The target is large ribosomal subunit protein uL22 from Brachyspira, possibly just one domain of it.

Target sequence: MDYKVKVRYLRIGRRKVARLLPFVKGEYVNHAISNLATMPQMSSVVLRKAIKSGIANAIFQSRNINPDTLWVKTAFVDKAPTLKRIRAASRGSADPILKRLSHITIILSDDKKPEKKKLKAKSAKTEEAPKAAEV

Starting minibinder: SYVIETTIRMLRRIAKQVPERFAKVLRMAIEELEEAKYSPYPDIDLYVAIDMLENIVDHMKPKYKRLVKRVIRMLEEFIANN

A model of the two together, with the target as the first chain:
């Protein structure tokens, strides 16, 4: 069971978030949050809060979910449209500020974390099964 | 801050009147709004609360759906005035 969260239009550069993604991918959410909490930068706060939103989504969809079973299955960041403000005519003192915006997507799962070493054992089971109870 | 406190109060009243499934998420959103008051990056806490509310709002009965949508708009306007 997967729980998707997408936090949009965050005022943070995509690269700053992307540098932290290896520390959260494949981690249980409590471990990912603890690791990020030791980091002072804005990008760690963003990722912690995005994971918390995913936990809220999981709680809503599953009645008695144990957060200890949730892990970060997927995490990526995309560039959002650049926010432009045109206000010089109204006040005469403001500069246009190009703000880099990002969208962050996180998918949490409460399934067992996949074992990455050996994944092909199931094909032997398919070969042994009578594939045709045909006539 | 005034908008944040008003939205917290509105959500608390809704949380007392809806099934626990919704109330749990509303309390998590309230927690984010409370943290926004002391956050060095309050717009992050606000967007996260909005995402939590948006994930449940369309499942709520019409009375509460309208109230939660109003909270979302109030928070979005607060961020936009930033």
């Amino acid at each position: 069971m997967d729980y998707k969260v997408k936090v949009r239009y965050l005022r943070i550069g995509r690269r700053k978030v992307a540098r932290l993604l290896p520390f959260v991918k494949g981690e249980y959410v409590n471990h990912a949050i603890s690791n990020l909490a030791t980091m002072p930068q804005m990008s760690s706060v963003v990722l912690r809060k995005a994971i918390k939103s995913g936990i809220a989504n999981a709680i809503f969809q599953s009645r008695n979910i144990n957060p200890d079973t949730l892990w970060v299955k997927t995490a990526f960041v995309d560039k959002a449209p650049t926010l432009k403000r045109i206000r010089a005519a109204s006040r005469g003192s403001a500069d246009p500020i190009l703000k880099r915006l990002s969208h962050i997507t996180i998918i949490l799962s409460d399934d067992k974390k996949p074992e990455k070493k050996k994944l092909k054992a199931k094909s032997a089971k398919t070969e042994e099964a009578p594939k045709a109870a045909e006539v | 801050s005034y908008v944040i406190e008003t939205t917290i109060r509105m959500l608390r009243r809704i949380a007392k009147q809806v099934p626990e499934r919704f109330a749990k998420v509303l309390r998590m959103a309230i927690e984010e709004l409370e943290e926004a008051k002391y956050s060095p990056y309050p717009d992050i806490d606000l967007y996260v609360a909005i995402d939590m509310l948006e994930n449940i709002v369309d499942h709520m009965k019409p009375k509460y759906k309208r109230l939660v949508k109003r909270v979302i708009r109030m928070l979005e306007e607060f961020i936009a005035n930033n």

All structures here were computer models, and all effects on binding were predicted from their interfaces rather than measured.

The first variant was E54D+N82D. The binder's E54, on helix 3, formed a salt bridge with target R8, while its terminal N82 only grazed target R11. Relative to the starting design, this variant was predicted to bind about the same. The shorter D54 lost its bridge and D82 made one with R11, so the two changes may have cancelled out. Neither was kept.

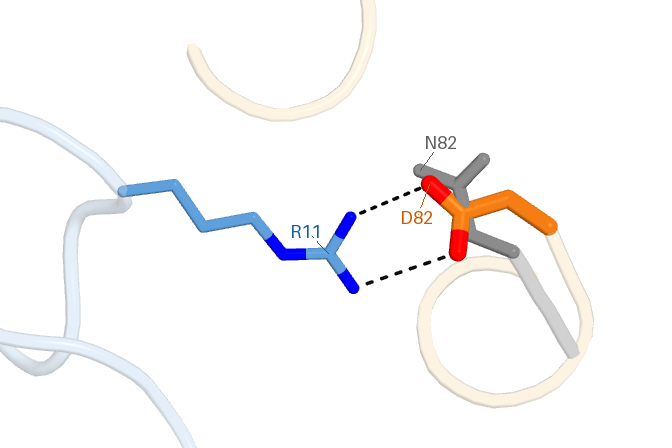
N82D near target R11, with the old binder overlaid on the new pose: old side chain gray, new one orange, target residues blue. Dashes in these pictures mark polar contacts in a single prediction; a bond that most other predictions lack is treated as absent in the text.

In E32R+I44V, the binder gave up E32 on helix 2, which paired with target K49 and K52, and I44 on helix 3, which rested against target M42, V46 and K49. The prediction was a worse binder. No reliable pose emerged. Arginine could repel the lysines and valine could leave a gap, but the effects could not be separated.

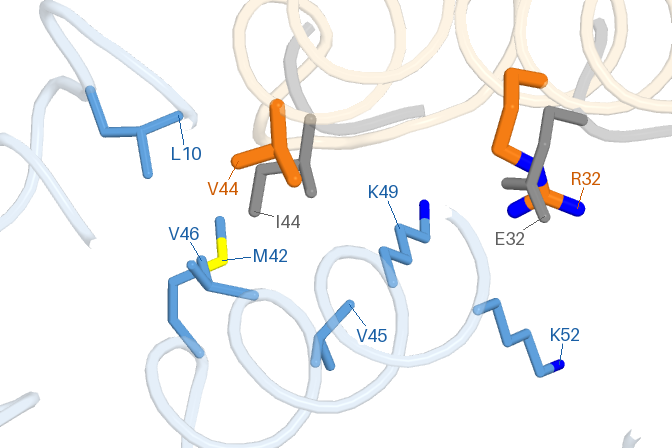
I44V and E32R, with target M42, V46, K49 and K52.

M52D replaced a helix 3 methionine that lay across target K52, S53 and A56. The computed call was a large loss, and the model could not place the binder with confidence. Aspartate is short and costly to bury, so it probably could not stand in for a long, greasy side chain.

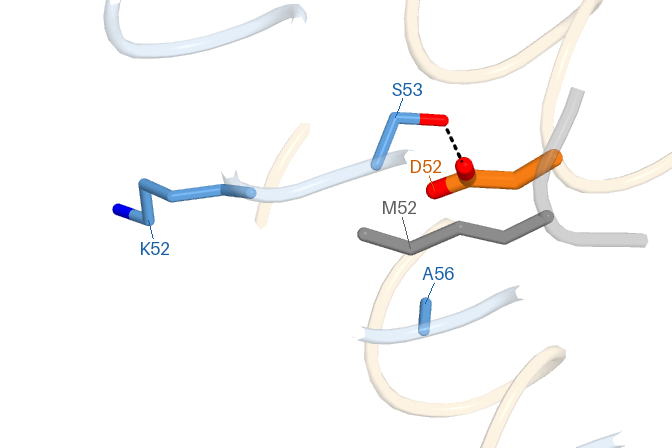
M52D beside target K52, S53 and A56.

N55Q lengthened a helix 3 side chain that leaned on target N57. Its predicted binding was judged better. Q55 kept that contact and hydrogen bonded to both the backbone and side chains of target S53 and N57, although the binder's E54 lost its bridge to R8. One extra carbon apparently brought the amide within reach of these partners. This became the best design so far.

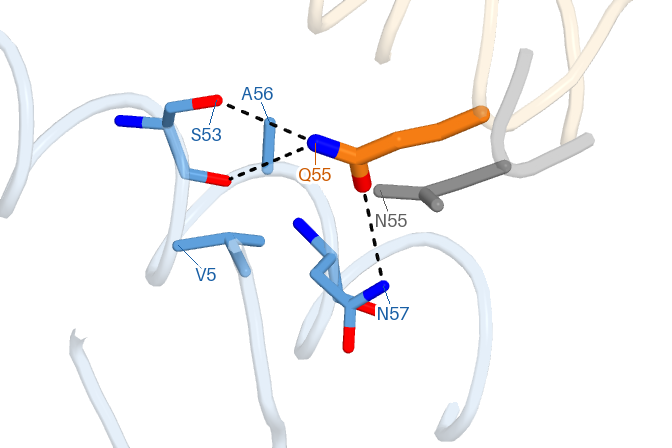
N55Q with target V5, S53, A56 and N57.

E32D+E35D shortened two acids on the binder's helix 2. Both paired with target K49, and E35 also reached K52. Modelled binding was worse than that of the best design so far. Both aspartates held K49, but neither bridged to K52, suggesting that reach mattered as well as charge.

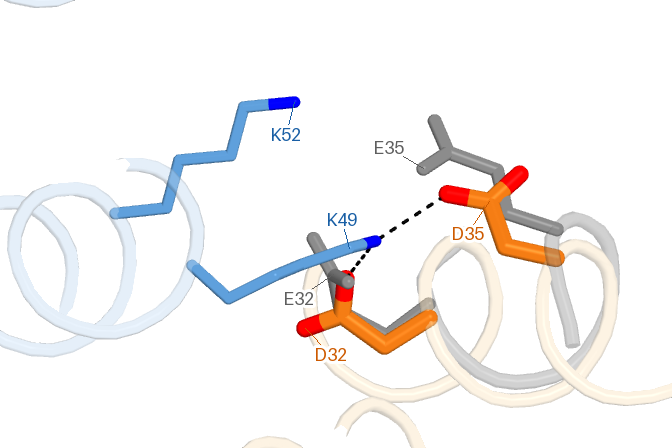
E32D and E35D facing target K49 and K52.

D43E+I50Y changed two helix 3 residues: D43, which formed a salt bridge with target R11, and I50, which had no lasting target contact. Interaction was predicted to be disfavored. Neither new side chain engaged the target steadily, though the binder's Y47 picked up contacts with V7 and R8. The lost bridge may have been the cost, but the tyrosine could also have contributed.

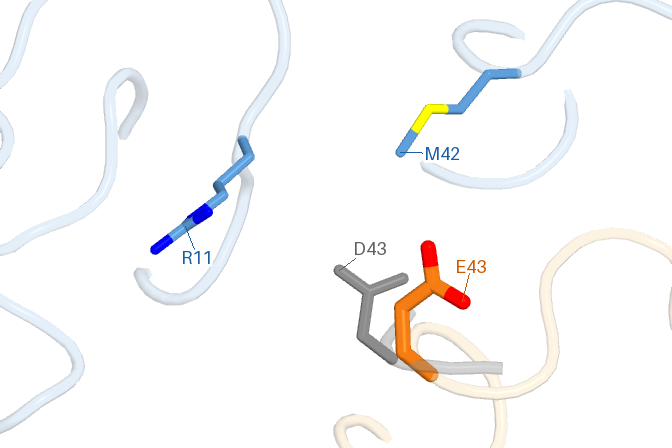
D43E near target R11 and M42.

V25L enlarged a helix 2 residue that sat against target F60. Compared with the best design so far, it was predicted to bind worse. L25 touched A56 as well as F60, and the E54 bridge to target R8 returned, but the binder's M52 lost contact with target S53. The extra bulk may have nudged the helices out of position.

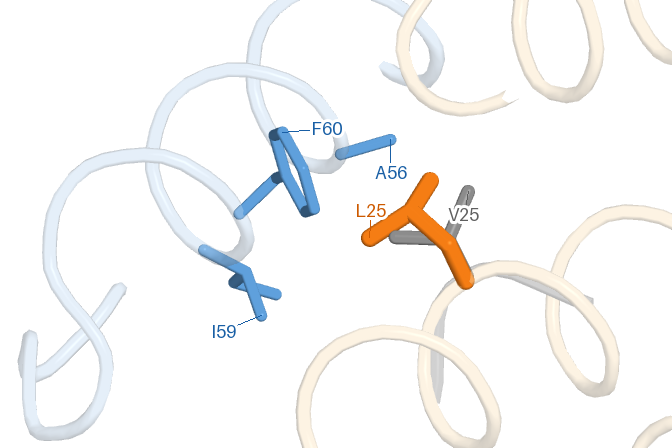
L25 from the V25L swap, with target A56, I59 and F60.

D43S+D51Y removed two acids from helix 3, one bridging to target R11 and the other hydrogen bonding to target S53. The forecast was a much worse binder, with no dependable pose. A tyrosine ring may have been too large for the space beside S53, though serine also took away the charge that paired with R11.

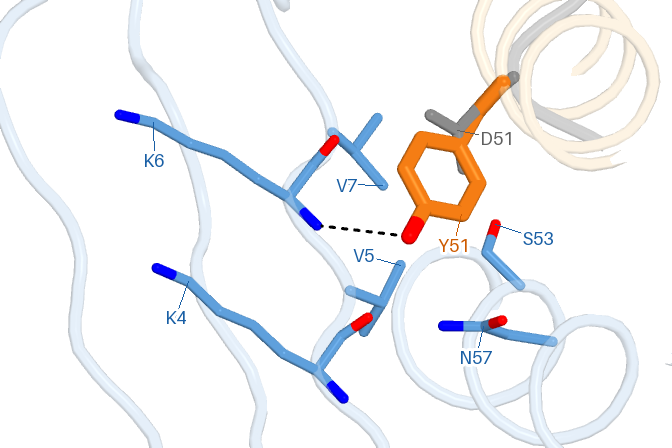
D51Y among target K6, V7, S53 and N57.

D45V replaced the helix 3 aspartate that paired with target K49. The predicted call was a large loss. Valine hardly reached the lysine, and other contacts went too: binder M28 with target I59, E35 with K52, and I44 with K49. The salt bridge seems to have helped seat the surrounding interface.

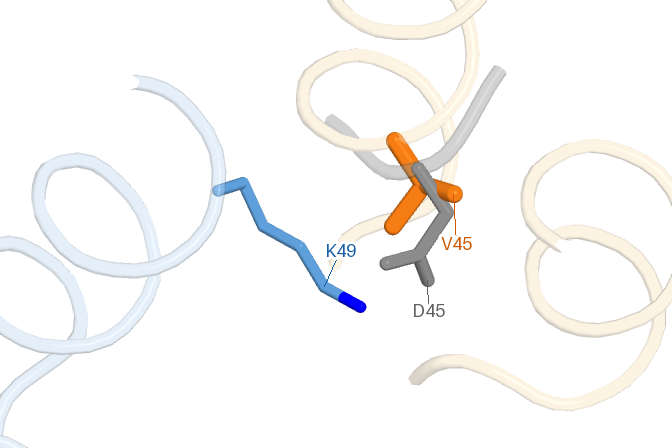
D45V opposite target K49.

I44F put an aromatic ring where the binder's isoleucine nestled among target M42, V46 and K49. Its computed binding was judged far worse, and no convincing complex formed. Taken with the earlier variant containing valine, this suggested a snug site suited to isoleucine's size and shape.

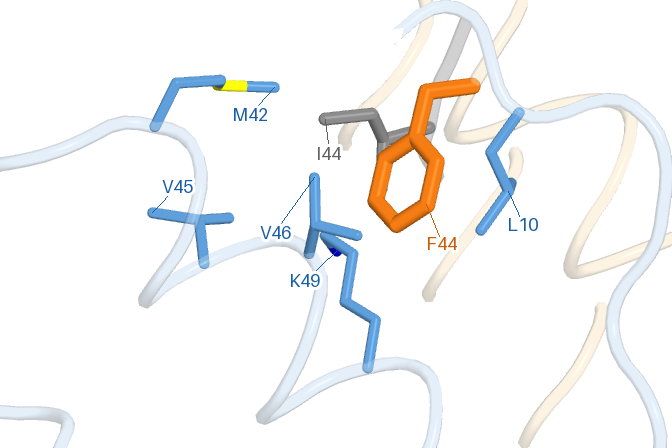
I44F with target L10, M42, V45, V46 and K49.

M52L+I56V made two conservative swaps on helix 3, where M52 covered target K52, S53 and A56, and I56 met target F60. Predicted binding fell far below that of the best design so far. The pose was left uncertain. Both replacements were hydrophobic but shorter, so greasiness alone was apparently not enough at one or both sites.

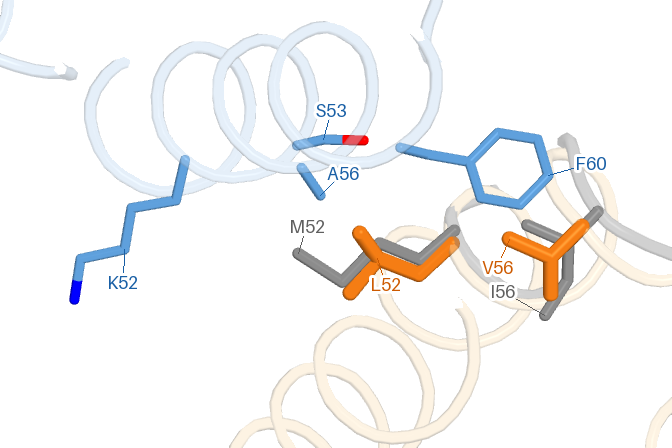
M52L and I56V with target K52, S53, A56 and F60.

V48T+H59Y also altered helix 3, with V48 lying against target K49 and H59 against target F60. Interaction was expected to be strongly favored. Both new residues kept the same partners, while binder M28 lost target I59 and D51 lost its hydrogen bond to S53. These contacts did not explain the gain. Tyrosine may have covered F60 better, or threonine may have suited its partly polar surroundings. Both swaps were carried forward.

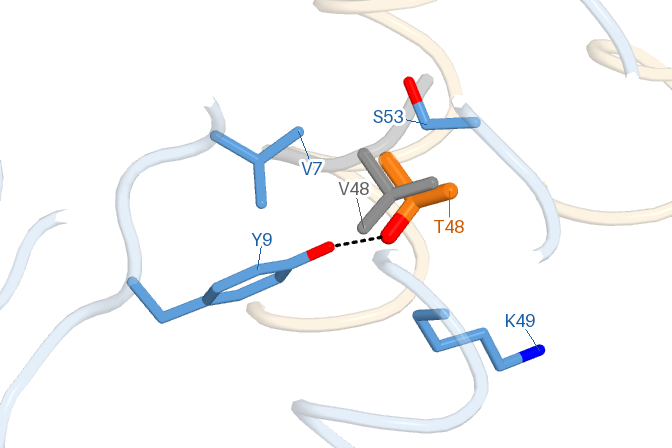
V48T near target V7, Y9, K49 and S53.

R21Y+E32I changed two residues on helix 2. R21 touched target F60 and hydrogen bonded to its backbone, but sat close to the like-charged target R63. E32 bridged to K49 and K52. Against the best design so far, the variant was expected to bind far worse. Y21 lay against F60 and R63 without the hydrogen bond, and I32 only brushed the lysines. Losing these polar links likely outweighed any relief from repulsion.

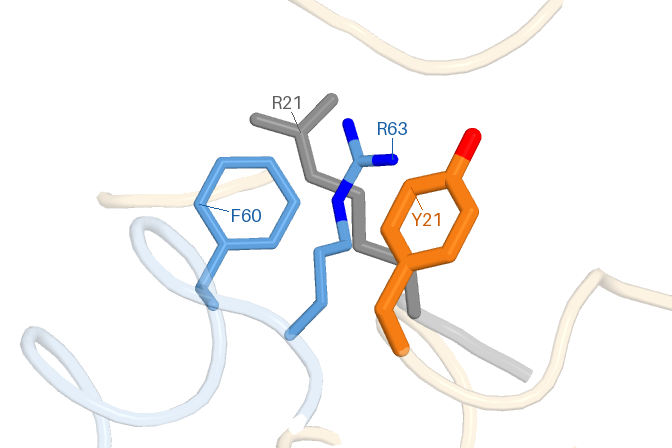
R21Y beside target F60 and R63.

D45S+I56D swapped out the binder's aspartate at target K49 and its isoleucine at target F60. The model indicated a much worse binder. S45 scarcely met K49, and D56 put a charge against the F60 ring. Binder Y47 gained a contact with target Y9, but E35 lost K52 and Q55 lost its bond to the N57 backbone. As with D45V, the missing bridge was a plausible cause, here alongside a poor partner for F60.

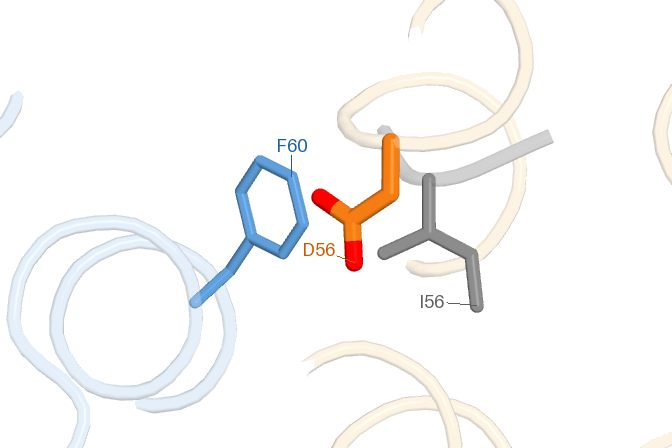
I56D against target F60.

E32K+I56G reversed the binder's charge facing target K49 and K52 and removed a side chain touching target F60. The computed call was a large loss, with no trustworthy pose. Repulsion between lysines, lost packing and glycine's tendency to loosen helices could each have contributed.

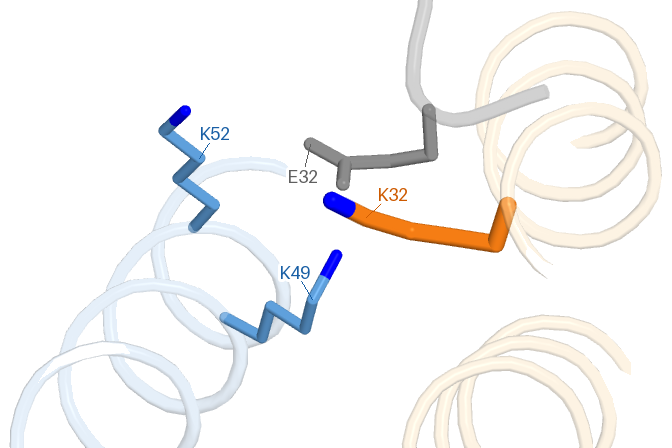
E32K facing target K49 and K52.

Y47N replaced the helix 3 tyrosine that rested on target L10. Its predicted binding was judged about equivalent. N47 made no steady contact, so the ring had apparently added little. The swap was not kept.

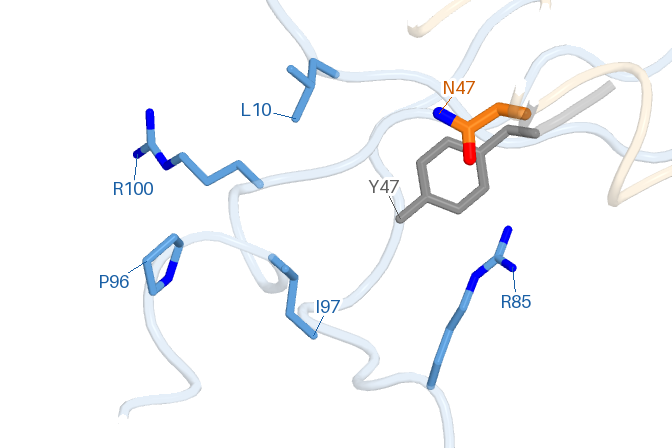
Y47N with target L10, R85, P96, I97 and R100.

Y47L+D51S revisited that tyrosine at target L10, together with the binder's D51, which by then lay against target V7. Modelled binding was better than that of the best design so far. L47 kept the L10 contact, while S51 touched V7 and hydrogen bonded to target S53 and the K6 backbone. Elsewhere, the backbone of binder I79 bonded to target R11, and M28 traded target I55 for I59. A small hydroxyl seemed to suit the gap between the target's strand and helix, though leucine may have shared the credit. Both swaps were kept.

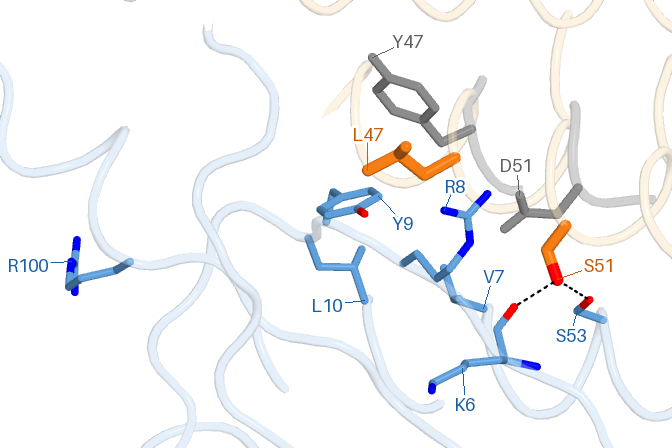
D51S and Y47L with target K6, V7, L10 and S53.

E54D+A80G shortened the binder's E54, again bridging to target R8, and trimmed A80 on helix 4, which only skimmed target R11. Interaction was predicted to be essentially unaffected. This time D54 kept the bridge, and G80 stayed marginal. With little changed at the interface, neither swap was adopted.

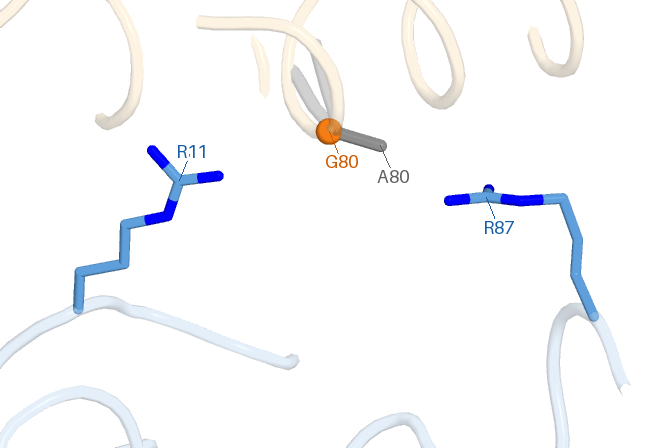
A80G near target R11 and R87.

V25A shrank the helix 2 valine that touched target F60. Relative to the best design so far, it was predicted to bind about the same, and it was not kept. A25 made only faint contact with F60, and binder Q55 lost its hydrogen bonds to target N57. Position 25 seemed to tolerate less bulk more readily than more.

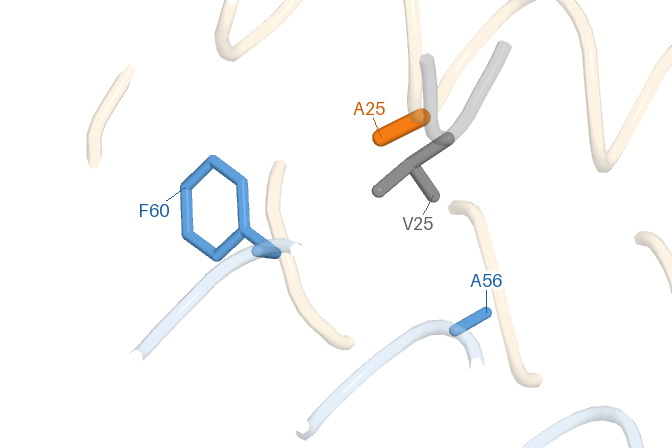
V25A with target A56 and F60.

The best design overall carried Y47L+V48T+D51S+N55Q+H59Y, all on helix 3. It was predicted to bind far better than the start, with a confidently modelled interface.

Final sequence: SYVIETTIRMLRRIAKQVPERFAKVLRMAIEELEEAKYSPYPDIDLLTAISMLEQIVDYMKPKYKRLVKRVIRMLEEFIANN

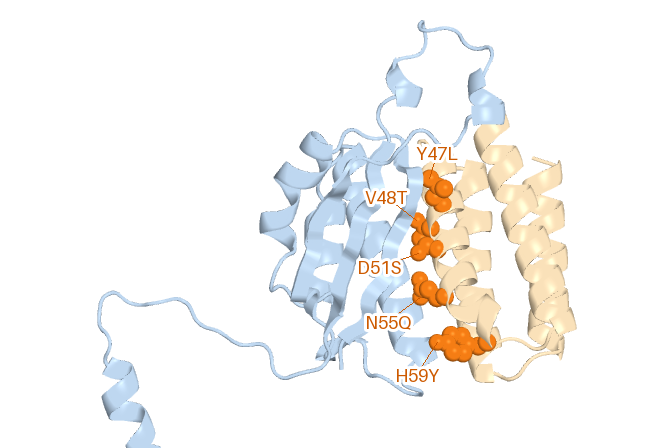
The final complex, with the target pale blue, the binder pale orange and the side chains that differ from the start as orange spheres.

For this target, the predictions favored acids facing K49 and K52: aspartate at binder position 45 and full-length glutamates at 32 and 35. Every variant that neutralized, reversed or shortened one of these fared worse, though only position 45 was tested alone.

They also favored closely fitted hydrophobic side chains along the target's helix, with the binder's isoleucine 44 by M42 and V46, methionine 52 over S53 and A56, and isoleucine 56 against F60. Arginine 21 and a small residue at 25 helped surround F60. Tyrosine 59 joined them there, its predicted benefit inseparable from that of threonine 48.

Around target S53 and N57, the models preferred neutral hydrogen bonders of the right length: glutamine at binder position 55 and serine at 51, the latter alongside leucine 47. Binder positions 47, 54, 80 and 82 looked more forgiving. The changes to avoid, by these predictions, were added bulk at 25, 44 and probably 51, an acid at 52 or probably 56, and positive charge opposite the target's lysines.